# Side-chain swaps in a nanobody against a bacterial carrier domain

The surface this nanobody covers is formed by two helical stretches and a loop near the N-terminus of a bacterial carrier domain-containing protein. Acidic side chains lie among hydrophobic and small polar ones.

Target sequence: MTYSSEVPIERAGIIELITTSAQDVLQMRDGAGEQLPVLGEETRLIGQGAILDSLGLVSLIVEVEQRLSDELGINLILADERAMSQKRSPFRSIGALADYICDLIAEQGAHA

Starting nanobody: QVQLQESGGGLVQAGGSLRLSCTTSGFSSRYNVSSWFRQAPGEEREFVGAIYLYTGTTDYADSVEGRFTISRDNAKNTFYLQMNSLKTEDTAVYYCARLPPLFSPRQPSDRYAVWGQGTQVTVSS

Every structure and binding outcome described here comes from computational prediction rather than measurement. Residues are numbered sequentially along each chain, not by an antibody scheme, and CDR1, CDR2 and CDR3 are the nanobody's binding loops. Each step makes one swap in the current lead, the best design so far, and is judged against it.

## Step 1: Tyr54Leu

Tyr54, in CDR2, rests against the target's Thr19, Thr20 and Gln23. It hydrogen-bonds to Gln23, to the backbone of Leu39 and, through its own backbone, to Glu16.

Leucine gives a predicted loss, so tyrosine stays. The variant cannot be placed reliably, but leucine's inability to form side-chain hydrogen bonds may suit this polar patch poorly.

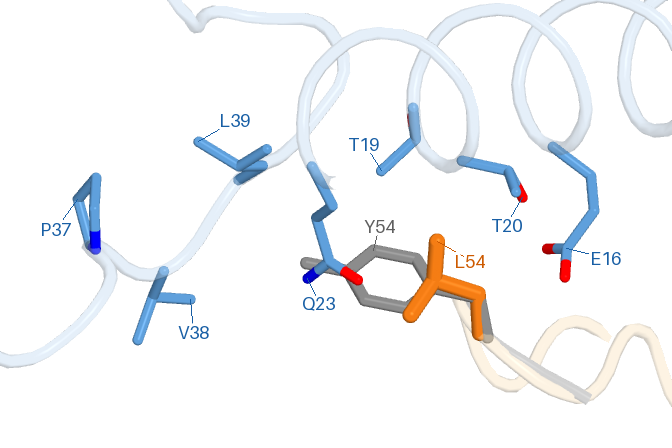
Tyr54Leu, with the old side chain in gray, the new in orange, and target residues including Glu16, Thr19, Thr20 and Gln23 in blue. The close-ups each come from a single predicted structure, whose polar contacts are dashed; some don't hold up in repeat predictions, and the text doesn't count them.

## Step 2: Phe103Leu

Phe103, in CDR3, lies against target Glu71. With leucine, predicted binding is about the same, and the swap is not kept.

Leucine only grazes target Val7 and Leu72, and some contacts elsewhere disappear, including a hydrogen bond from the backbone of binder Leu102 to Glu71. The aromatic ring seems dispensable in this setting.

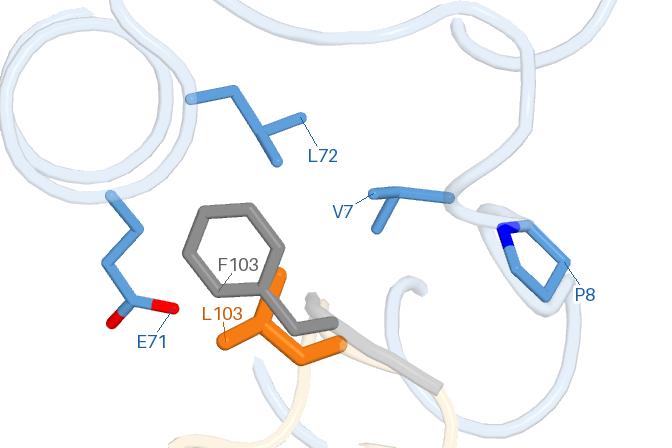
Phe103Leu beside target Val7, Pro8, Glu71 and Leu72.

## Step 3: Pro100Arg

Pro100, also in CDR3, touches target Glu71. Arginine brings a predicted gain and enters the current lead.

It still touches Glu71, and the new contacts lie further along the loop. Binder Leu102 and Ser104 form backbone-to-backbone hydrogen bonds with target Glu10 and Pro8, respectively, while Phe103 meets target Ile9. Removing proline's backbone constraint may let CDR3 settle alongside the target's loop, and a positive charge may suit the acidic surroundings.

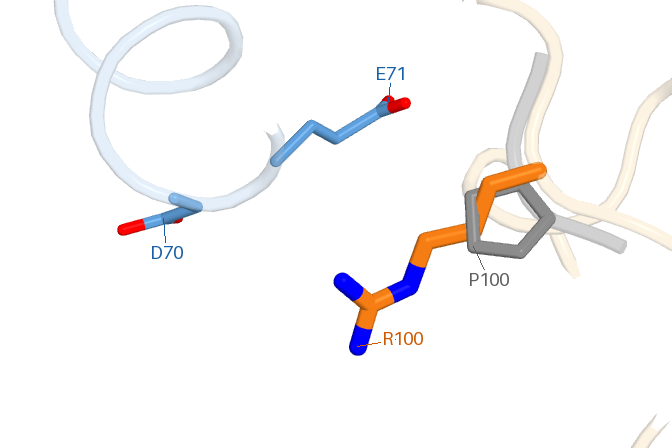
Pro100Arg beside target Asp70 and Glu71.

## Step 4: Tyr54Thr

In the current lead, Tyr54 contacts target Thr19, Thr20, Gln23 and Leu39, with hydrogen bonds to Glu16 and the Leu39 backbone. Swapping in threonine yields a predicted gain and is carried forward.

Threonine keeps the backbone bond to Glu16 and the Thr19 contact, and adds side-chain hydrogen bonds to Glu16 and Thr20. Binder Asn32 now bonds to Thr20 too, and binder Thr55 reaches target Ile15 and Thr19. A short hydroxyl-bearing residue probably lets the loops sit closer to the helix.

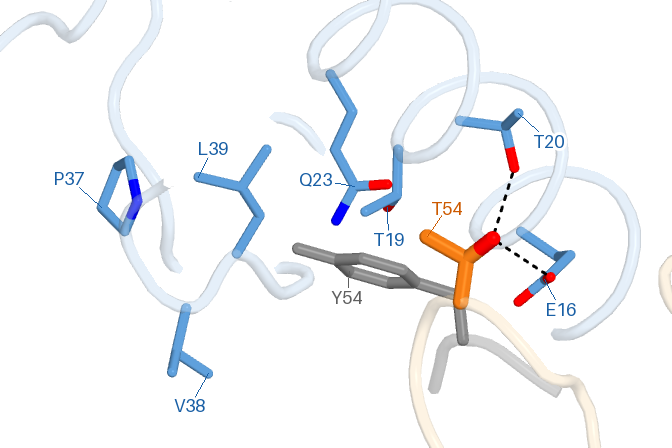
Tyr54Thr near target Glu16, Thr19, Thr20, Gln23 and Leu39.

## Step 5: Arg111Gly

Arg111, in CDR3, only brushes target Val7. Glycine produces a predicted loss and is set aside.

It makes no lasting target contact. Binder Arg100 gains a salt bridge to target Glu71, but Pro101 leaves Glu71 and Ser104 loses its backbone bond to target Pro8. The effect looks indirect, perhaps because glycine loosens the loop.

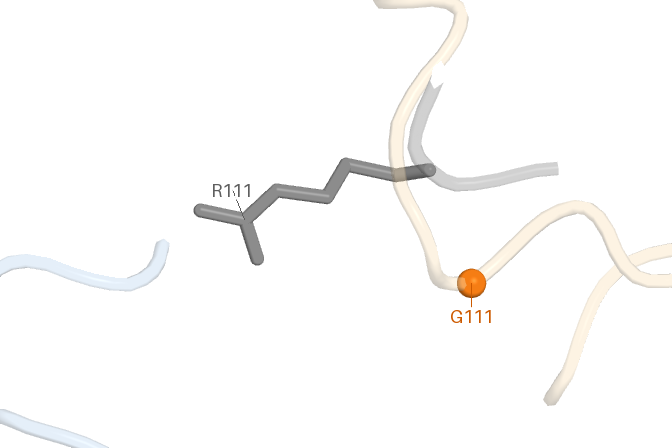
Arg111Gly, with the old binder laid onto the new pose and no target residue close enough to draw.

## Step 6: Tyr52Glu

Tyr52, in CDR2, covers target Ala12, Gly13 and Glu16. The predicted loss with glutamate is large, and tyrosine remains.

No dependable pose emerges. Alanine and glycine leave a flat stretch of helix that plausibly suits a ring, whereas glutamate would cover less of it and bring negative charge near Glu16.

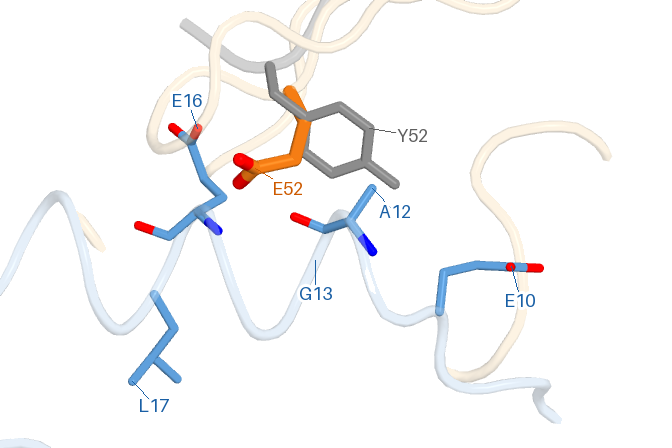
Tyr52Glu laid onto the earlier design's pose, near target Ala12, Gly13 and Glu16.

## Step 7: Arg111Lys

Arg111, with its glancing contact to target Val7, now becomes lysine. The prediction is essentially unchanged, so arginine stays.

Lysine has no steady partner on the target. Since it is tolerated and glycine is not, a long or positively charged side chain may help maintain the loop's shape.

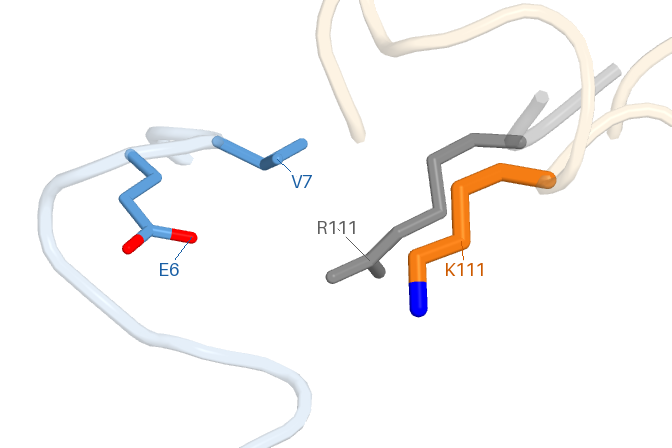
Arg111Lys near target Glu6 and Val7.

## Step 8: Asn32Arg

Asn32, in CDR1, touches target Glu16 and hydrogen-bonds to Thr20. Arginine causes a large predicted loss and is dropped.

The pose is too uncertain to interpret. Arginine may be too long for this space, or its charge may be repelled by nearby target Arg67.

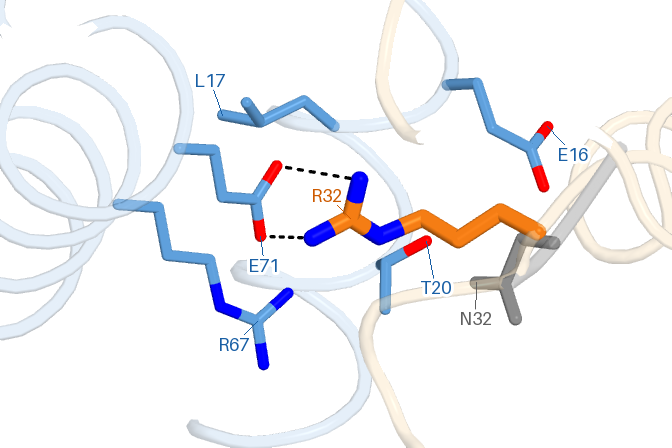
Asn32Arg among target Glu16, Leu17, Thr20, Arg67 and Glu71.

## Step 9: Pro101Tyr

Pro101, in CDR3, spans both target helices, touching Glu16 and Glu71. A large predicted loss follows the swap to tyrosine, and proline is retained.

Tyrosine contacts Glu16 and Leu17. Binder Asn32 loses its bond to target Thr20 and Arg100 leaves Glu71, although binder Arg30 gains a salt bridge there. The bulkier ring probably displaces its neighbors.

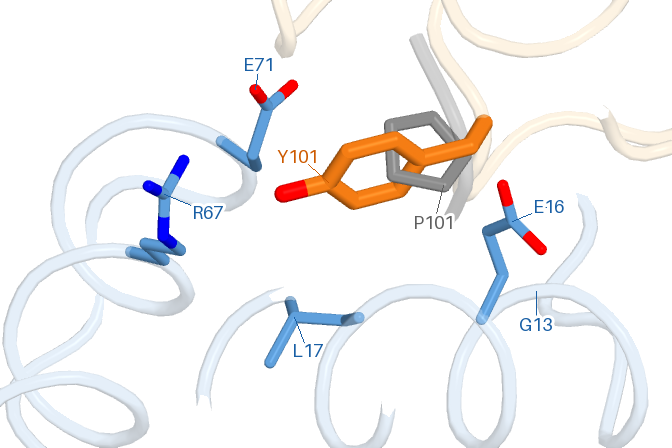
Pro101Tyr among target Gly13, Glu16, Leu17 and Glu71.

## Step 10: Ser104Tyr

Ser104, in CDR3, lies along the target's loop, pairing backbones with Pro8 and hydrogen-bonding to Glu10. Tyrosine leads to a large predicted loss, leaving the current lead as it is.

The variant has no trustworthy placement. Serine's small size likely allows a close backbone approach that a large ring would obstruct.

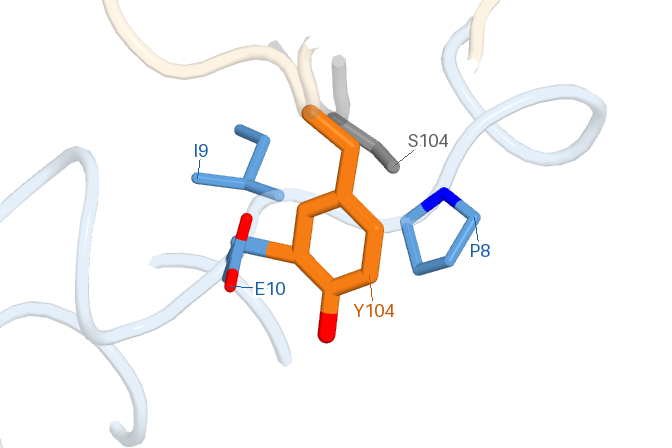
Ser104Tyr beside target Pro8, Ile9 and Glu10.

## Step 11: Thr54His

Binder Thr54 hydrogen-bonds to target Glu16 and Thr20 and leans on Thr19. With histidine there is a large predicted loss, so threonine stays.

Histidine still bonds to both partners, and rests against Glu16, Thr20 and Gln23 instead of Thr19. These contacts do not explain so large a change, though the ring may impose a less favorable geometry.

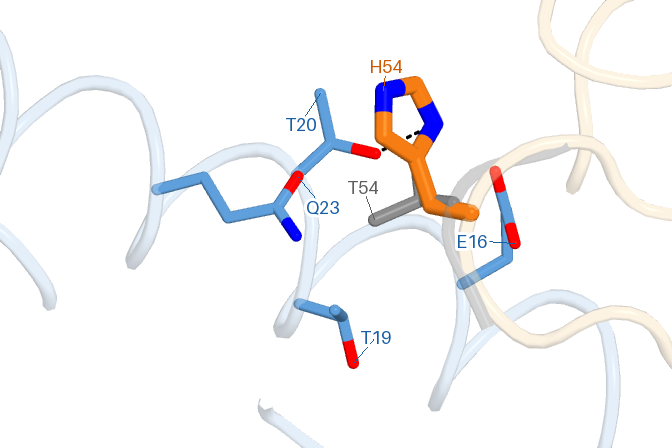
Thr54His beside target Glu16, Thr19, Thr20 and Gln23.

## Step 12: Ser34Gly

Ser34, in CDR1, has no persistent contact with the target. Glycine delivers a predicted gain and becomes part of the current lead.

Glycine has no such contact either, so the interface offers no explanation. Removing the side chain might give the neighboring binder loops room to settle.

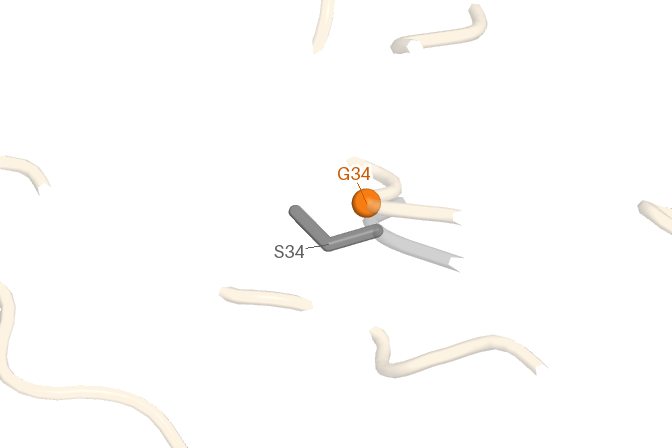
Ser34Gly, with no target residue close enough to draw.

## Step 13: Asn32Gln

Binder Asn32, which meets target Glu16 and Thr20, is lengthened by one carbon to glutamine. Predicted binding holds level, and asparagine is kept.

Glutamine hydrogen-bonds to target Glu16, Thr20 and Arg67. However, binder Arg30 comes close to the like-charged Arg67, Pro101 loses touch with target Leu17 and Glu71, and Leu102 loses its bond to Glu71. These changes may cancel out.

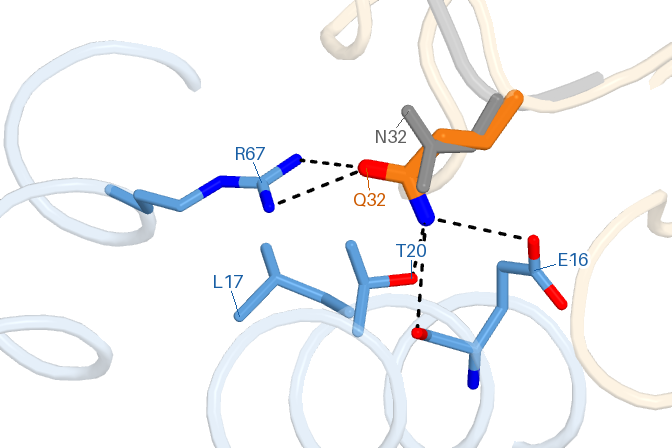
Asn32Gln among target Glu16, Leu17, Thr20 and Arg67.

## Step 14: Leu102Asn

Leu102, in CDR3, nestles among target Ile14, Leu17, Leu68, Glu71 and Leu72, while its backbone bonds to Glu10 and Glu71. Asparagine incurs a large predicted loss and is not adopted.

It hydrogen-bonds to Glu71 but touches only Leu72 of the hydrophobic cluster. Several other binder residues lose contacts, though Arg30 gains a salt bridge to Glu71. A polar amide is probably a poor filler for this greasy pocket.

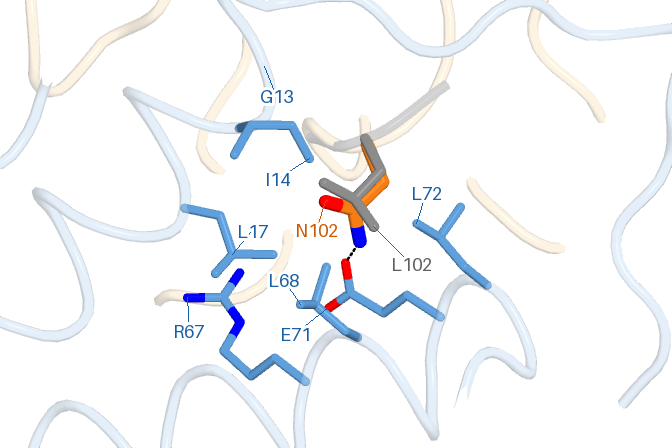
Leu102Asn among target Ile14, Leu17, Leu68, Glu71 and Leu72.

## Step 15: Tyr52Ile

Binder Tyr52, lying over target Ala12, Gly13 and Glu16, is replaced by isoleucine. The result is a large predicted loss, and tyrosine stays.

No reliable pose is found. Because a charged and a hydrophobic replacement both fare badly, tyrosine's broad, flat shape is likely what matters.

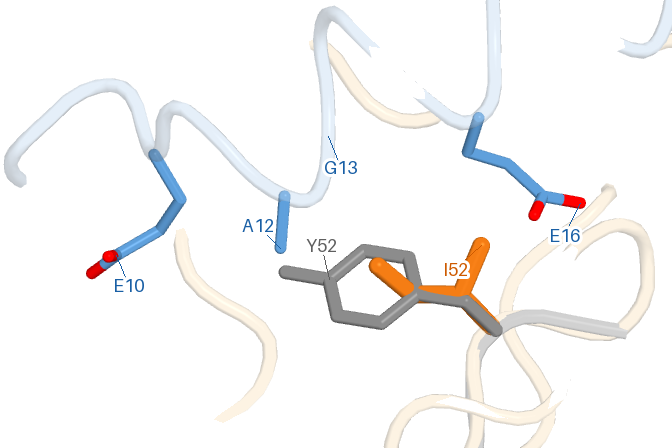
Tyr52Ile laid onto the earlier design's pose, near target Glu10, Ala12, Gly13 and Glu16.

## Step 16: Gln107Asp

Gln107, in CDR3, rests on target Val7. Aspartate makes no appreciable predicted difference and is not carried forward.

The Val7 contact disappears, and binder Pro101 and Leu102 lose some contacts, while Arg100 gains a salt bridge to target Glu71. That bridge may compensate, or this position may simply contribute little.

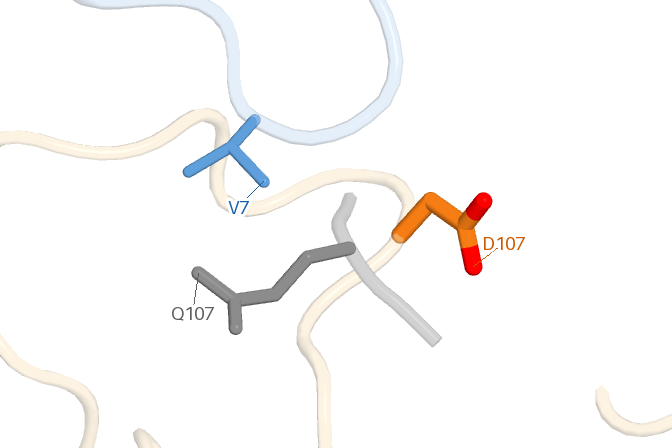
Gln107Asp near target Val7.

## Ser34Gly + Tyr54Thr + Pro100Arg

The best design overall combines these three swaps. It shows a large predicted gain over the start, and its interface is modelled with moderate confidence.

Final nanobody: QVQLQESGGGLVQAGGSLRLSCTTSGFSSRYNVGSWFRQAPGEEREFVGAIYLTTGTTDYADSVEGRFTISRDNAKNTFYLQMNSLKTEDTAVYYCARLRPLFSPRQPSDRYAVWGQGTQVTVSS

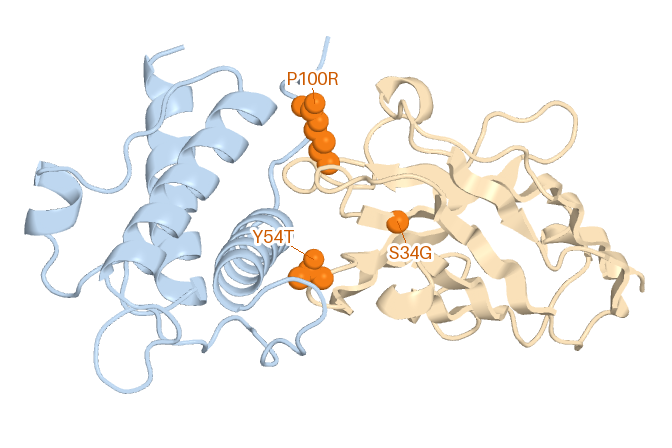
The whole complex, with the target in pale blue, the binder in pale orange, and Ser34Gly + Tyr54Thr + Pro100Arg as orange spheres.

## What this target wants from a binder

The predictions favor a hydrophobic anchor surrounded by closely fitting residues. In CDR3, Leu102 fills the pocket between the target's helices, with a compact proline at 101 and a small serine at 104 for backbone pairing with the target's loop. Arginine is preferred to proline at 100.

Along the helix bearing target Glu16 and Thr20, the favored binder residues are a flat tyrosine at 52, a short, hydrogen-bonding threonine at 54 and a neutral amide at 32. Away from the main contacts, glycine is preferred at 34 and arginine or lysine at 111. Position 103 tolerates leucine, and 107 tolerates aspartate.

The predictions argue against large side chains at 101 and 104, arginine at 32, leucine or histidine at 54, a polar residue at 102, glycine at 111, and removing the ring at 52. An added salt bridge or hydrogen bond does not ensure a predicted gain when the surrounding fit suffers.